Changing a minibinder against a DUF6970 domain

The target is a DUF6970 domain-containing protein from Bacteroidota.

Target sequence: MKYILLMSAGLMIFAACNKSGKITGGSACIKGKVTDFRSGTEICSSGATVKQYTFQSQNVYVFDQGTCGADFARPVLHENCDTLGFLGGIAGNGAINGQHFYDNATYVSTIWSN

Starting binder sequence: QPLSIEEIKEEVDNLYIIVYKAKEKKDKGEIIKVYKEIKKLAKKMAEEYPNDKEYQLLVKQIEKIIKQIFKQ

Modelled complex:
Amino acid sequence: MKYILLMSAGLMIFAACNKSGKITGGSACIKGKVTDFRSGTEICSSGATVKQYTFQSQNVYVFDQGTCGADFARPVLHENCDTLGFLGGIAGNGAINGQHFYDNATYVSTIWSN
Amino acid sequence: QPLSIEEIKEEVDNLYIIVYKAKEKKDKGEIIKVYKEIKKLAKKMAEEYPNDKEYQLLVKQIEKIIKQIFKQ
């Protein structure tokens, strides 16, 4: 066959692999927060993530310890490392700044996972 | 009347926020104190709702966290 599937490579939409343990985004202060987070005592040995979203026209970061234990609240940080609020927890909070987060946030990337 | 399960859950989540802030300050004594309060509430939930495994899991996880803090 000489019919070219050639430029299909230009449509490779596969995200570059975010290798476990590497921090691939965030401001310098966010990278520092991820470094502290991944060494924490309550974080799962696998399945923990830090995910970047666009929310209310800002870059925000959700720090998720994983599902290996109790459902602790997940801090949501602004790019400047201010804490905007907390998602989940035992009571199941879904709102940040008065808006349901996952209905109003657009996933951007996973900047770290283990 | 005992507190509702929903009221206890909200208090646990509020205490977790306090512990998060204590961790930013690296205040080890406050961290342990607040985790002990969370454990107390988790035990109360486990006693009231023994068929809900999540409350016993929370108690165990808090005990593990406290032990790890003492190892640091």

All structures and binding effects here are computed, and would need confirming by experiment.

Binder D13, in helix 1, lies against target G89 and I90 and hydrogen-bonds to the backbone of I90 and A91. What does D13L do? The mutant ranks about level with the start, which is kept. Leucine touches only target A91 and cannot make those hydrogen bonds, but the binder shifts and its Y16 gains contacts, which may compensate.

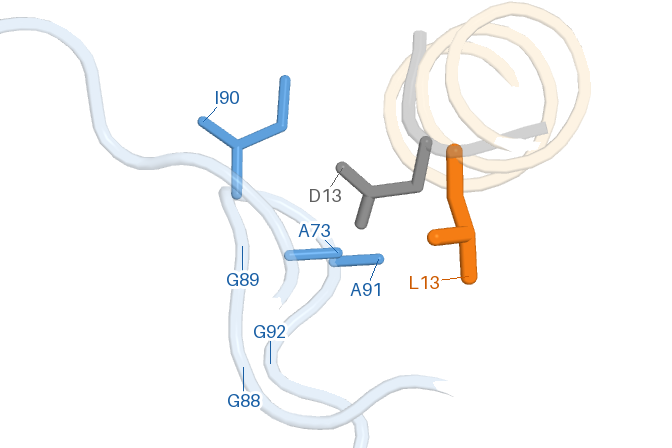
D13L beside target G89, I90 and A91, with the old side chain gray, the new one orange and target residues blue. These views use one predicted model apiece and draw its polar contacts as dashes; some don't hold up in repeat predictions, and the text doesn't count them.

Further along helix 1, Y16 rests on target F72 and A73, I17 on F86, and Y20 on P75 and F86. How does Y16F/I17K/Y20T fare? The predicted effect is strongly negative, and the binder cannot be placed reliably. Shrinking one aromatic residue and adding a charge beside target F86 may spoil a hydrophobic patch, though no single change can be blamed.

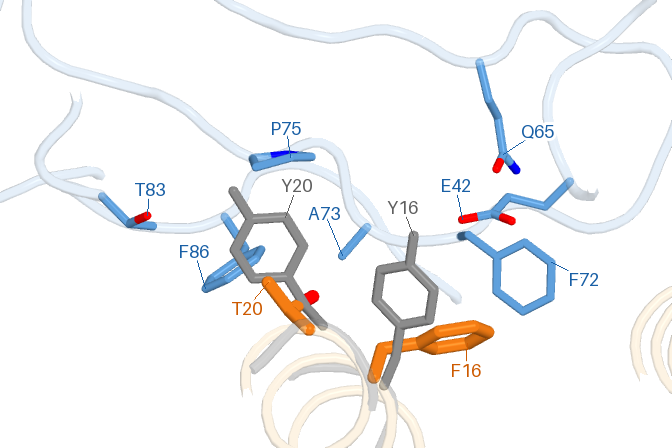
Y16F and Y20T laid onto the earlier pose, near target F72, A73, P75 and F86.

What if Y16L alone replaces the ring that meets target F72 and A73? The ranking hardly moves. Leucine makes no lasting contact, but the binder settles differently, with its Q61 bonding to target D71 and its I65 reaching A70 and I90. These gains in helix 3 may offset the loss.

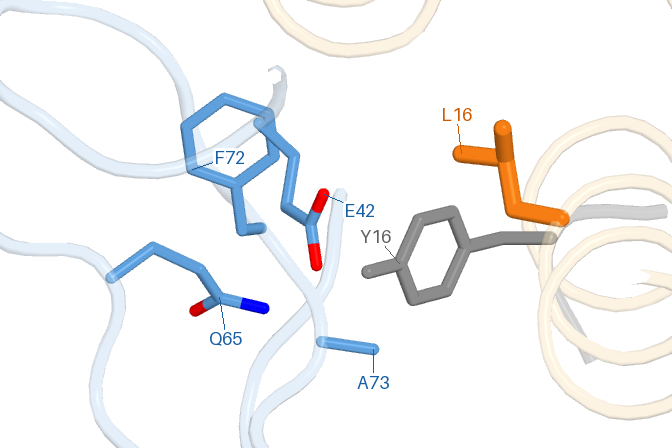
Y16L with target E42, Q65, F72 and A73.

In helix 3, Q61 touches target G69, A70 and F72. Does shortening it with Q61N matter? The predicted effect is neutral. Asparagine reaches only target G69, suggesting that glutamine's other contacts add little in this pose.

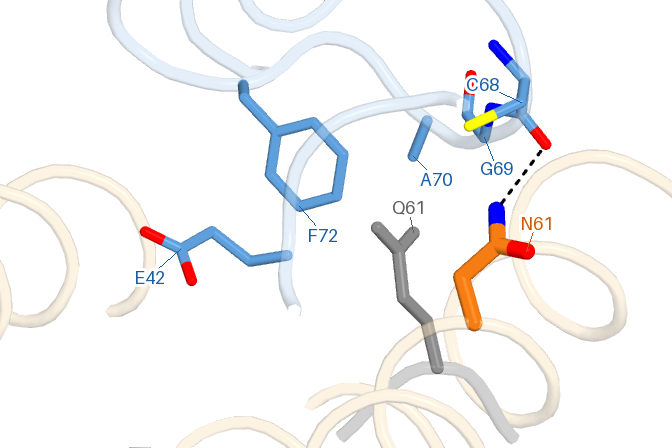
Q61N beside target G69, A70 and F72.

What happens with D13E/Q61N, which also lengthens the aspartate bonded to the backbone of target I90 and A91? This mutant ranks far lower and has no dependable pose. Since Q61N alone is tolerated, suspicion falls on D13E or on the combination.

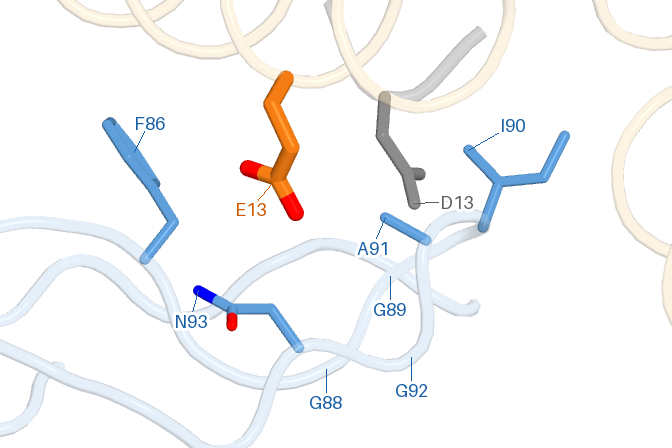
D13E near target G89, I90 and A91.

Late in helix 3, Q68 only grazes target T41. What comes of Q68V? The predicted effect is positive, making this the best design so far. Valine sits against target E42 and F72, and its compact nonpolar side chain probably suits the F72 ring. The binder also shifts, forming hydrogen bonds from its Y16 to target Q65 and from its Q61 to target D71.

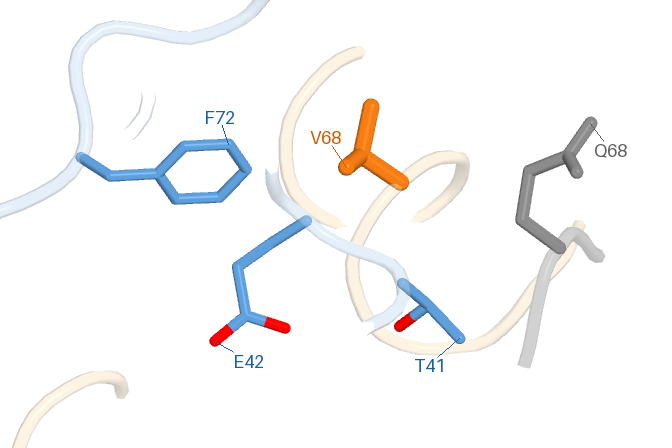
Q68V with target T41, E42 and F72, the old binder laid onto the new pose.

In this pose, binder L57 has no regular partner on the target. Does L57R make a difference? The mutant ranks about the same and is not kept. Arginine finds no partner either, which probably explains the unchanged result.

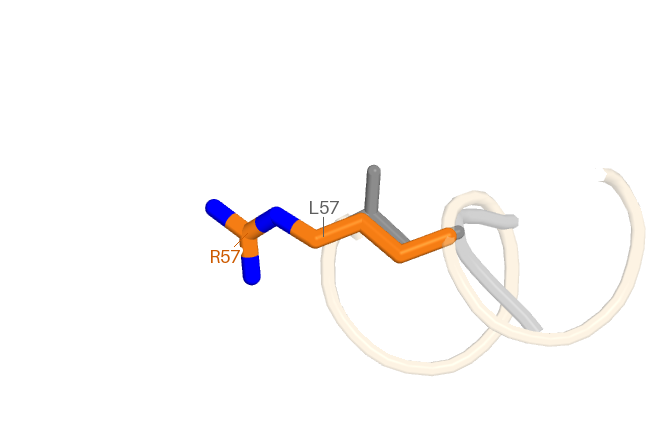
L57R, with no target residue close enough to be drawn.

Binder E10 brushes target A91, K21 makes no persistent contact, and L58 brushes target I90. How does E10K/K21L/L58I compare? It ranks higher and becomes the best design so far. K10 and I58 remain marginal, while L21 meets target F86. Binder Q61 and K64 now hydrogen-bond to the backbone of target D71 and G69, respectively. Extra nonpolar cover for F86 is a plausible reason, but the changes are not tested separately.

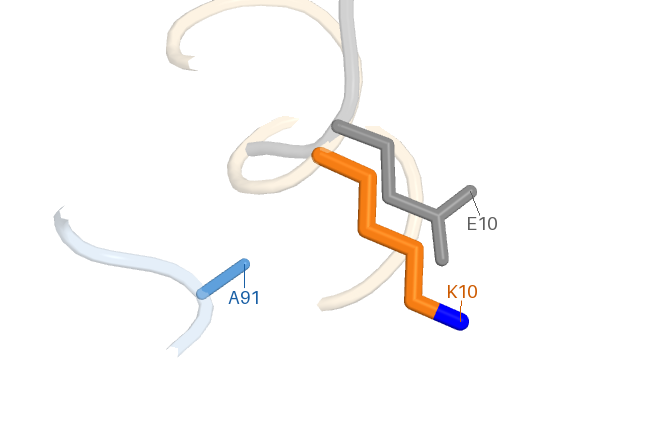
E10K beside target A91.

Binder K53, in a loop, and E54, in helix 3, lack stable target contacts, while Q61 bonds to the backbone of target D71 and touches I90. What is the effect of K53P/E54R/Q61L? It is predicted to be negative. P53 and R54 remain unengaged, and L61 lies against target F72 and I90 without the hydrogen bond. Binder K64 loses its bond to target G69, and V68 leaves F72. Those losses may matter, as may proline's constraint on the loop.

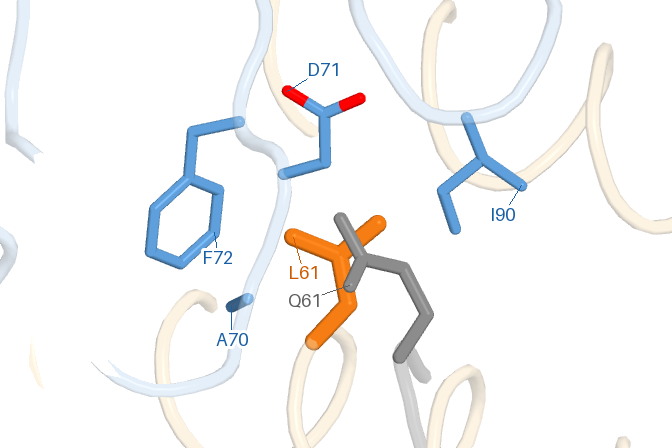
Q61L among target A70, D71, F72 and I90.

Binder I17 now nestles against target A73 and F86. What about its isomer, through I17L? The mutant ranks much lower, with no trustworthy placement on the target. Both residues are equally large and nonpolar, so the site seems to depend on isoleucine's particular branching.

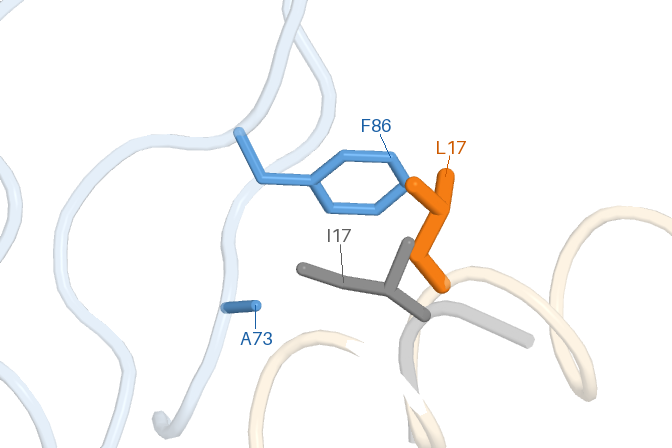
I17L next to target A73 and F86.

In helix 3, K64 bonds to the backbone of target G69 and runs along G69, A70 and F72. What does the charge reversal K64D bring? The predicted effect is sharply negative. Aspartate only skims target G69 and A70, and binder L21 loses F86. A carboxylate is probably unwelcome by the F72 ring and a loop that already carries the acidic D71.

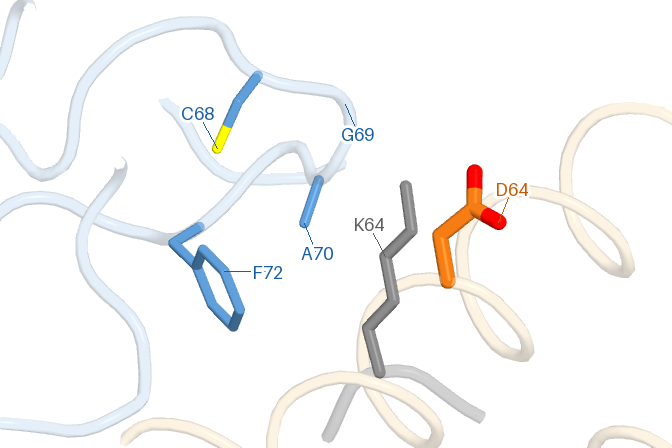
K64D beside target G69, A70 and F72.

Binder E24, in helix 1, forms a salt bridge with target K33. What follows from E24G? There is no appreciable change in rank, and E24 stays. Glycine offers no replacement contact, so the bridge appears dispensable in this design.

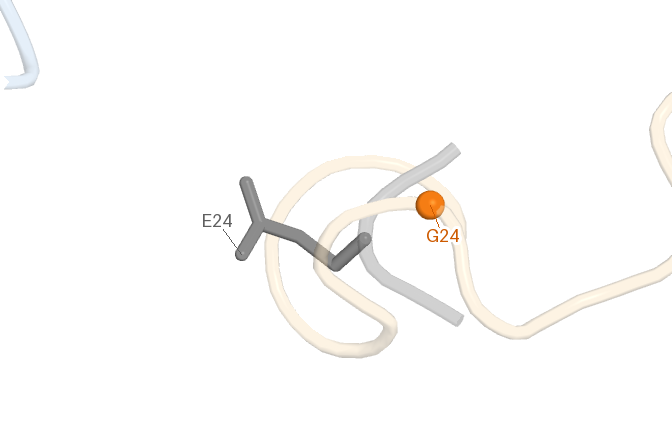
E24G, the old binder laid onto the new pose, with no target residue close enough to be drawn.

Binder D13 still bonds to the backbone of target I90 and A91. How does D13E do by itself? It ranks far below the best design so far. Glutamate touches only target A91, the hydrogen bonds vanish, and binder L21 loses F86. Because leucine is tolerated in the starting design, lost bonds are unlikely to be the whole story. The longer side chain may leave a charge poorly paired against the target loop.

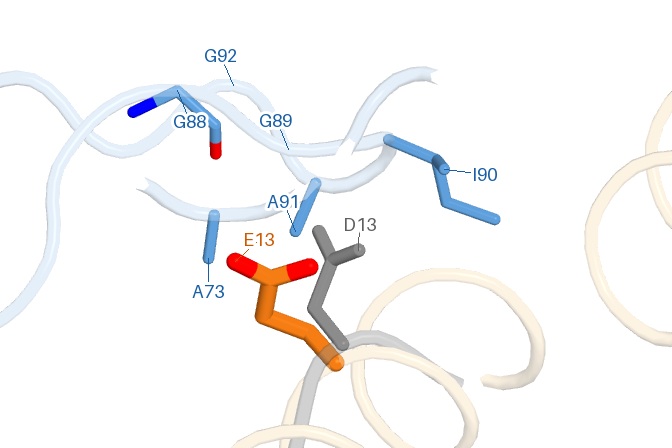
D13E alongside target G89, I90 and A91.

Binder K23, in helix 1, now makes only glancing contact with target T41. Where does K23Y rank? It comes out about even and is set aside. Tyrosine does not hold on to the target, and helix 3 trades some contacts for others, so position 23 seems peripheral.

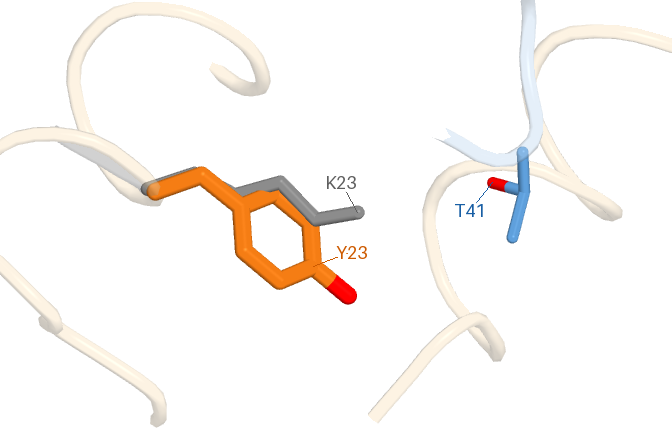
K23Y near target T41.

Binder I17 touches target A73 and F86, L21 touches F86, and the loop residue K71 touches T41. What does I17Q/L21K/K71R do? Its predicted effect is heavily negative. Q17 keeps target F86 but loses A73, while K21 and R71 hardly reach F86 and T41, respectively. Polar side chains around F86 are a likely cause, though the three changes cannot be disentangled.

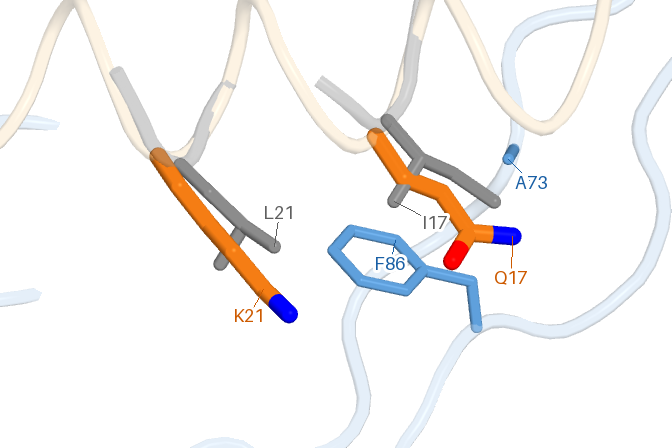
I17Q and L21K with target A73 and F86.

What if K64A trims the lysine that bonds to target G69 and touches A70 and F72? The mutant ranks higher and is the new best design so far. Alanine keeps only target F72, while binder Q61 gains contact with D71. Together with K64D, this suggests that a small, uncharged, helix-favoring residue suits the spot better than either charged one.

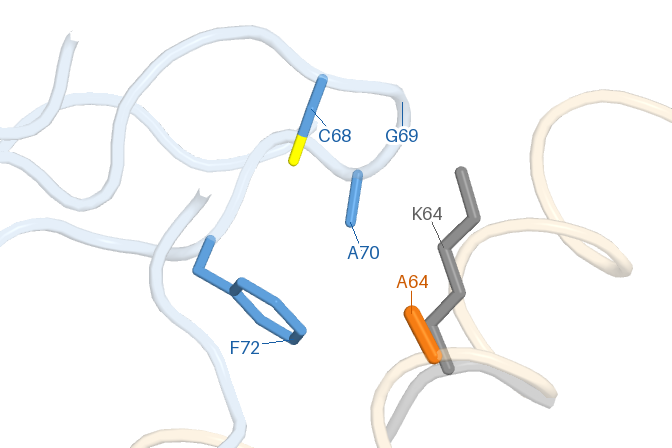
K64A facing target G69, A70 and F72.

Binder V68 leans on target E42 and F72. How does the similar trim V68A turn out? The predicted effect is negative. Alanine retains both neighbors and its backbone hydrogen-bonds to target T41, but binder A64 loses F72. Valine's extra bulk probably helps seat helix 3 on that ring.

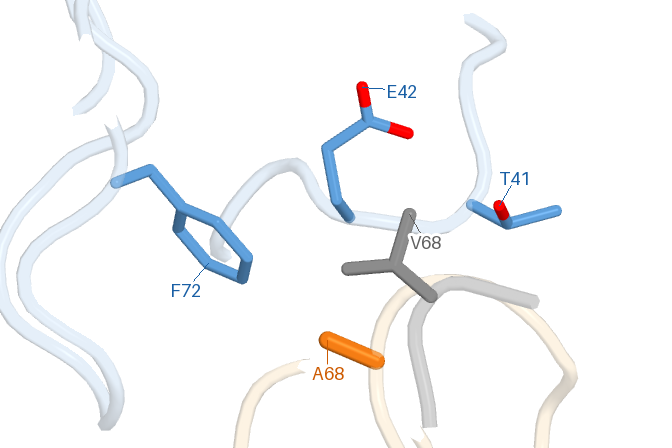
V68A with target T41, E42 and F72, the old binder laid onto the new pose.

Binder E24 still pairs with target K33. What results from neutralizing it with E24Q? The mutant ranks far lower. A hydrogen bond to K33 replaces the salt bridge, and helix 3 contacts rearrange, with binder A64 leaving target F72. Since E24G is tolerated in an earlier design, lost charge alone is a poor explanation, and the contacts do not account for so large a drop.

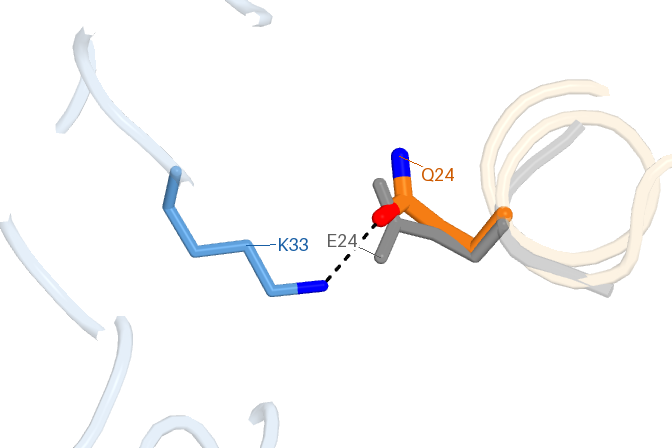
E24Q beside target K33.

Binder L57 remains unengaged, while Q61 bonds to the backbone of target D71 and touches D71 and I90. What does L57R/Q61L do? The predicted effect is positive, and both changes are kept. R57 forms a salt bridge with target D71 and touches I90, while L61 fits against D71, F72 and I90. Arginine may take over the polar pairing as leucine covers the nonpolar surface. Neither earlier mutant containing one of these changes ranks higher, so the gain may need both, or the changes accumulated since.

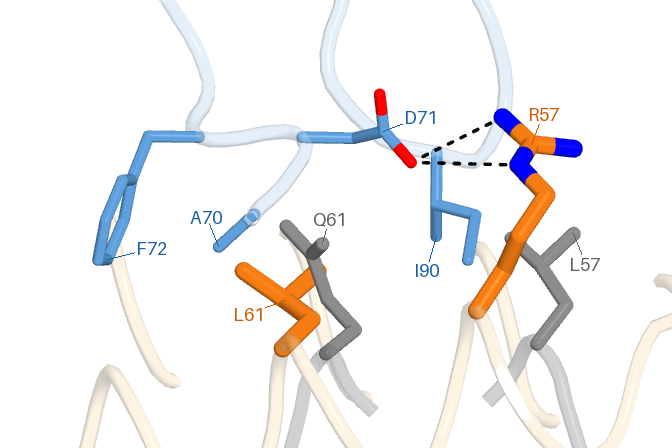
L57R and Q61L with target A70, D71, F72 and I90.

This mutant is the best overall. It carries E10K/K21L/L57R/L58I/Q61L/K64A/Q68V, ranks far higher than the start, and has a confidently predicted interface.

Final binder sequence: QPLSIEEIKKEVDNLYIIVYLAKEKKDKGEIIKVYKEIKKLAKKMAEEYPNDKEYQRIVKLIEAIIKVIFKQ

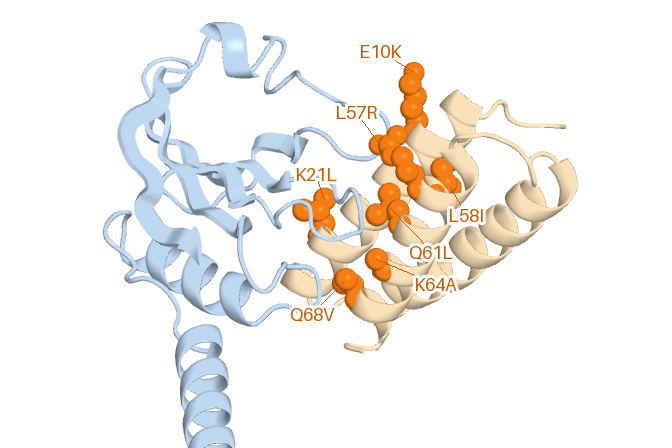
The final complex, with the target pale blue, the binder pale orange and side chains that differ from the start as orange spheres.

The predictions favor a binder that covers target F72, F86 and I90 with closely fitting nonpolar side chains. On helix 1, that means isoleucine at 17, with Y20 and L21 beside it on target F86. Y16 lies on target F72 and A73, though leucine is tolerated there in the starting design. Binder K9 and D13 meet the loop around target I90, with the short aspartate bonding to its backbone. On helix 3, the preferred arrangement around target F72 is leucine at 61, a small alanine at 64 and a bulkier valine at 68, with I58 on target I90 and arginine at 57 to pair with target D71.

The predictions argue against glutamate at binder position 13, leucine at 17, aspartate at 64, alanine at 68 and, less certainly, polar replacements facing target F86. Position 23 appears forgiving, while 24 is safest left as glutamate opposite target K33, since glycine is tolerated but glutamine is not.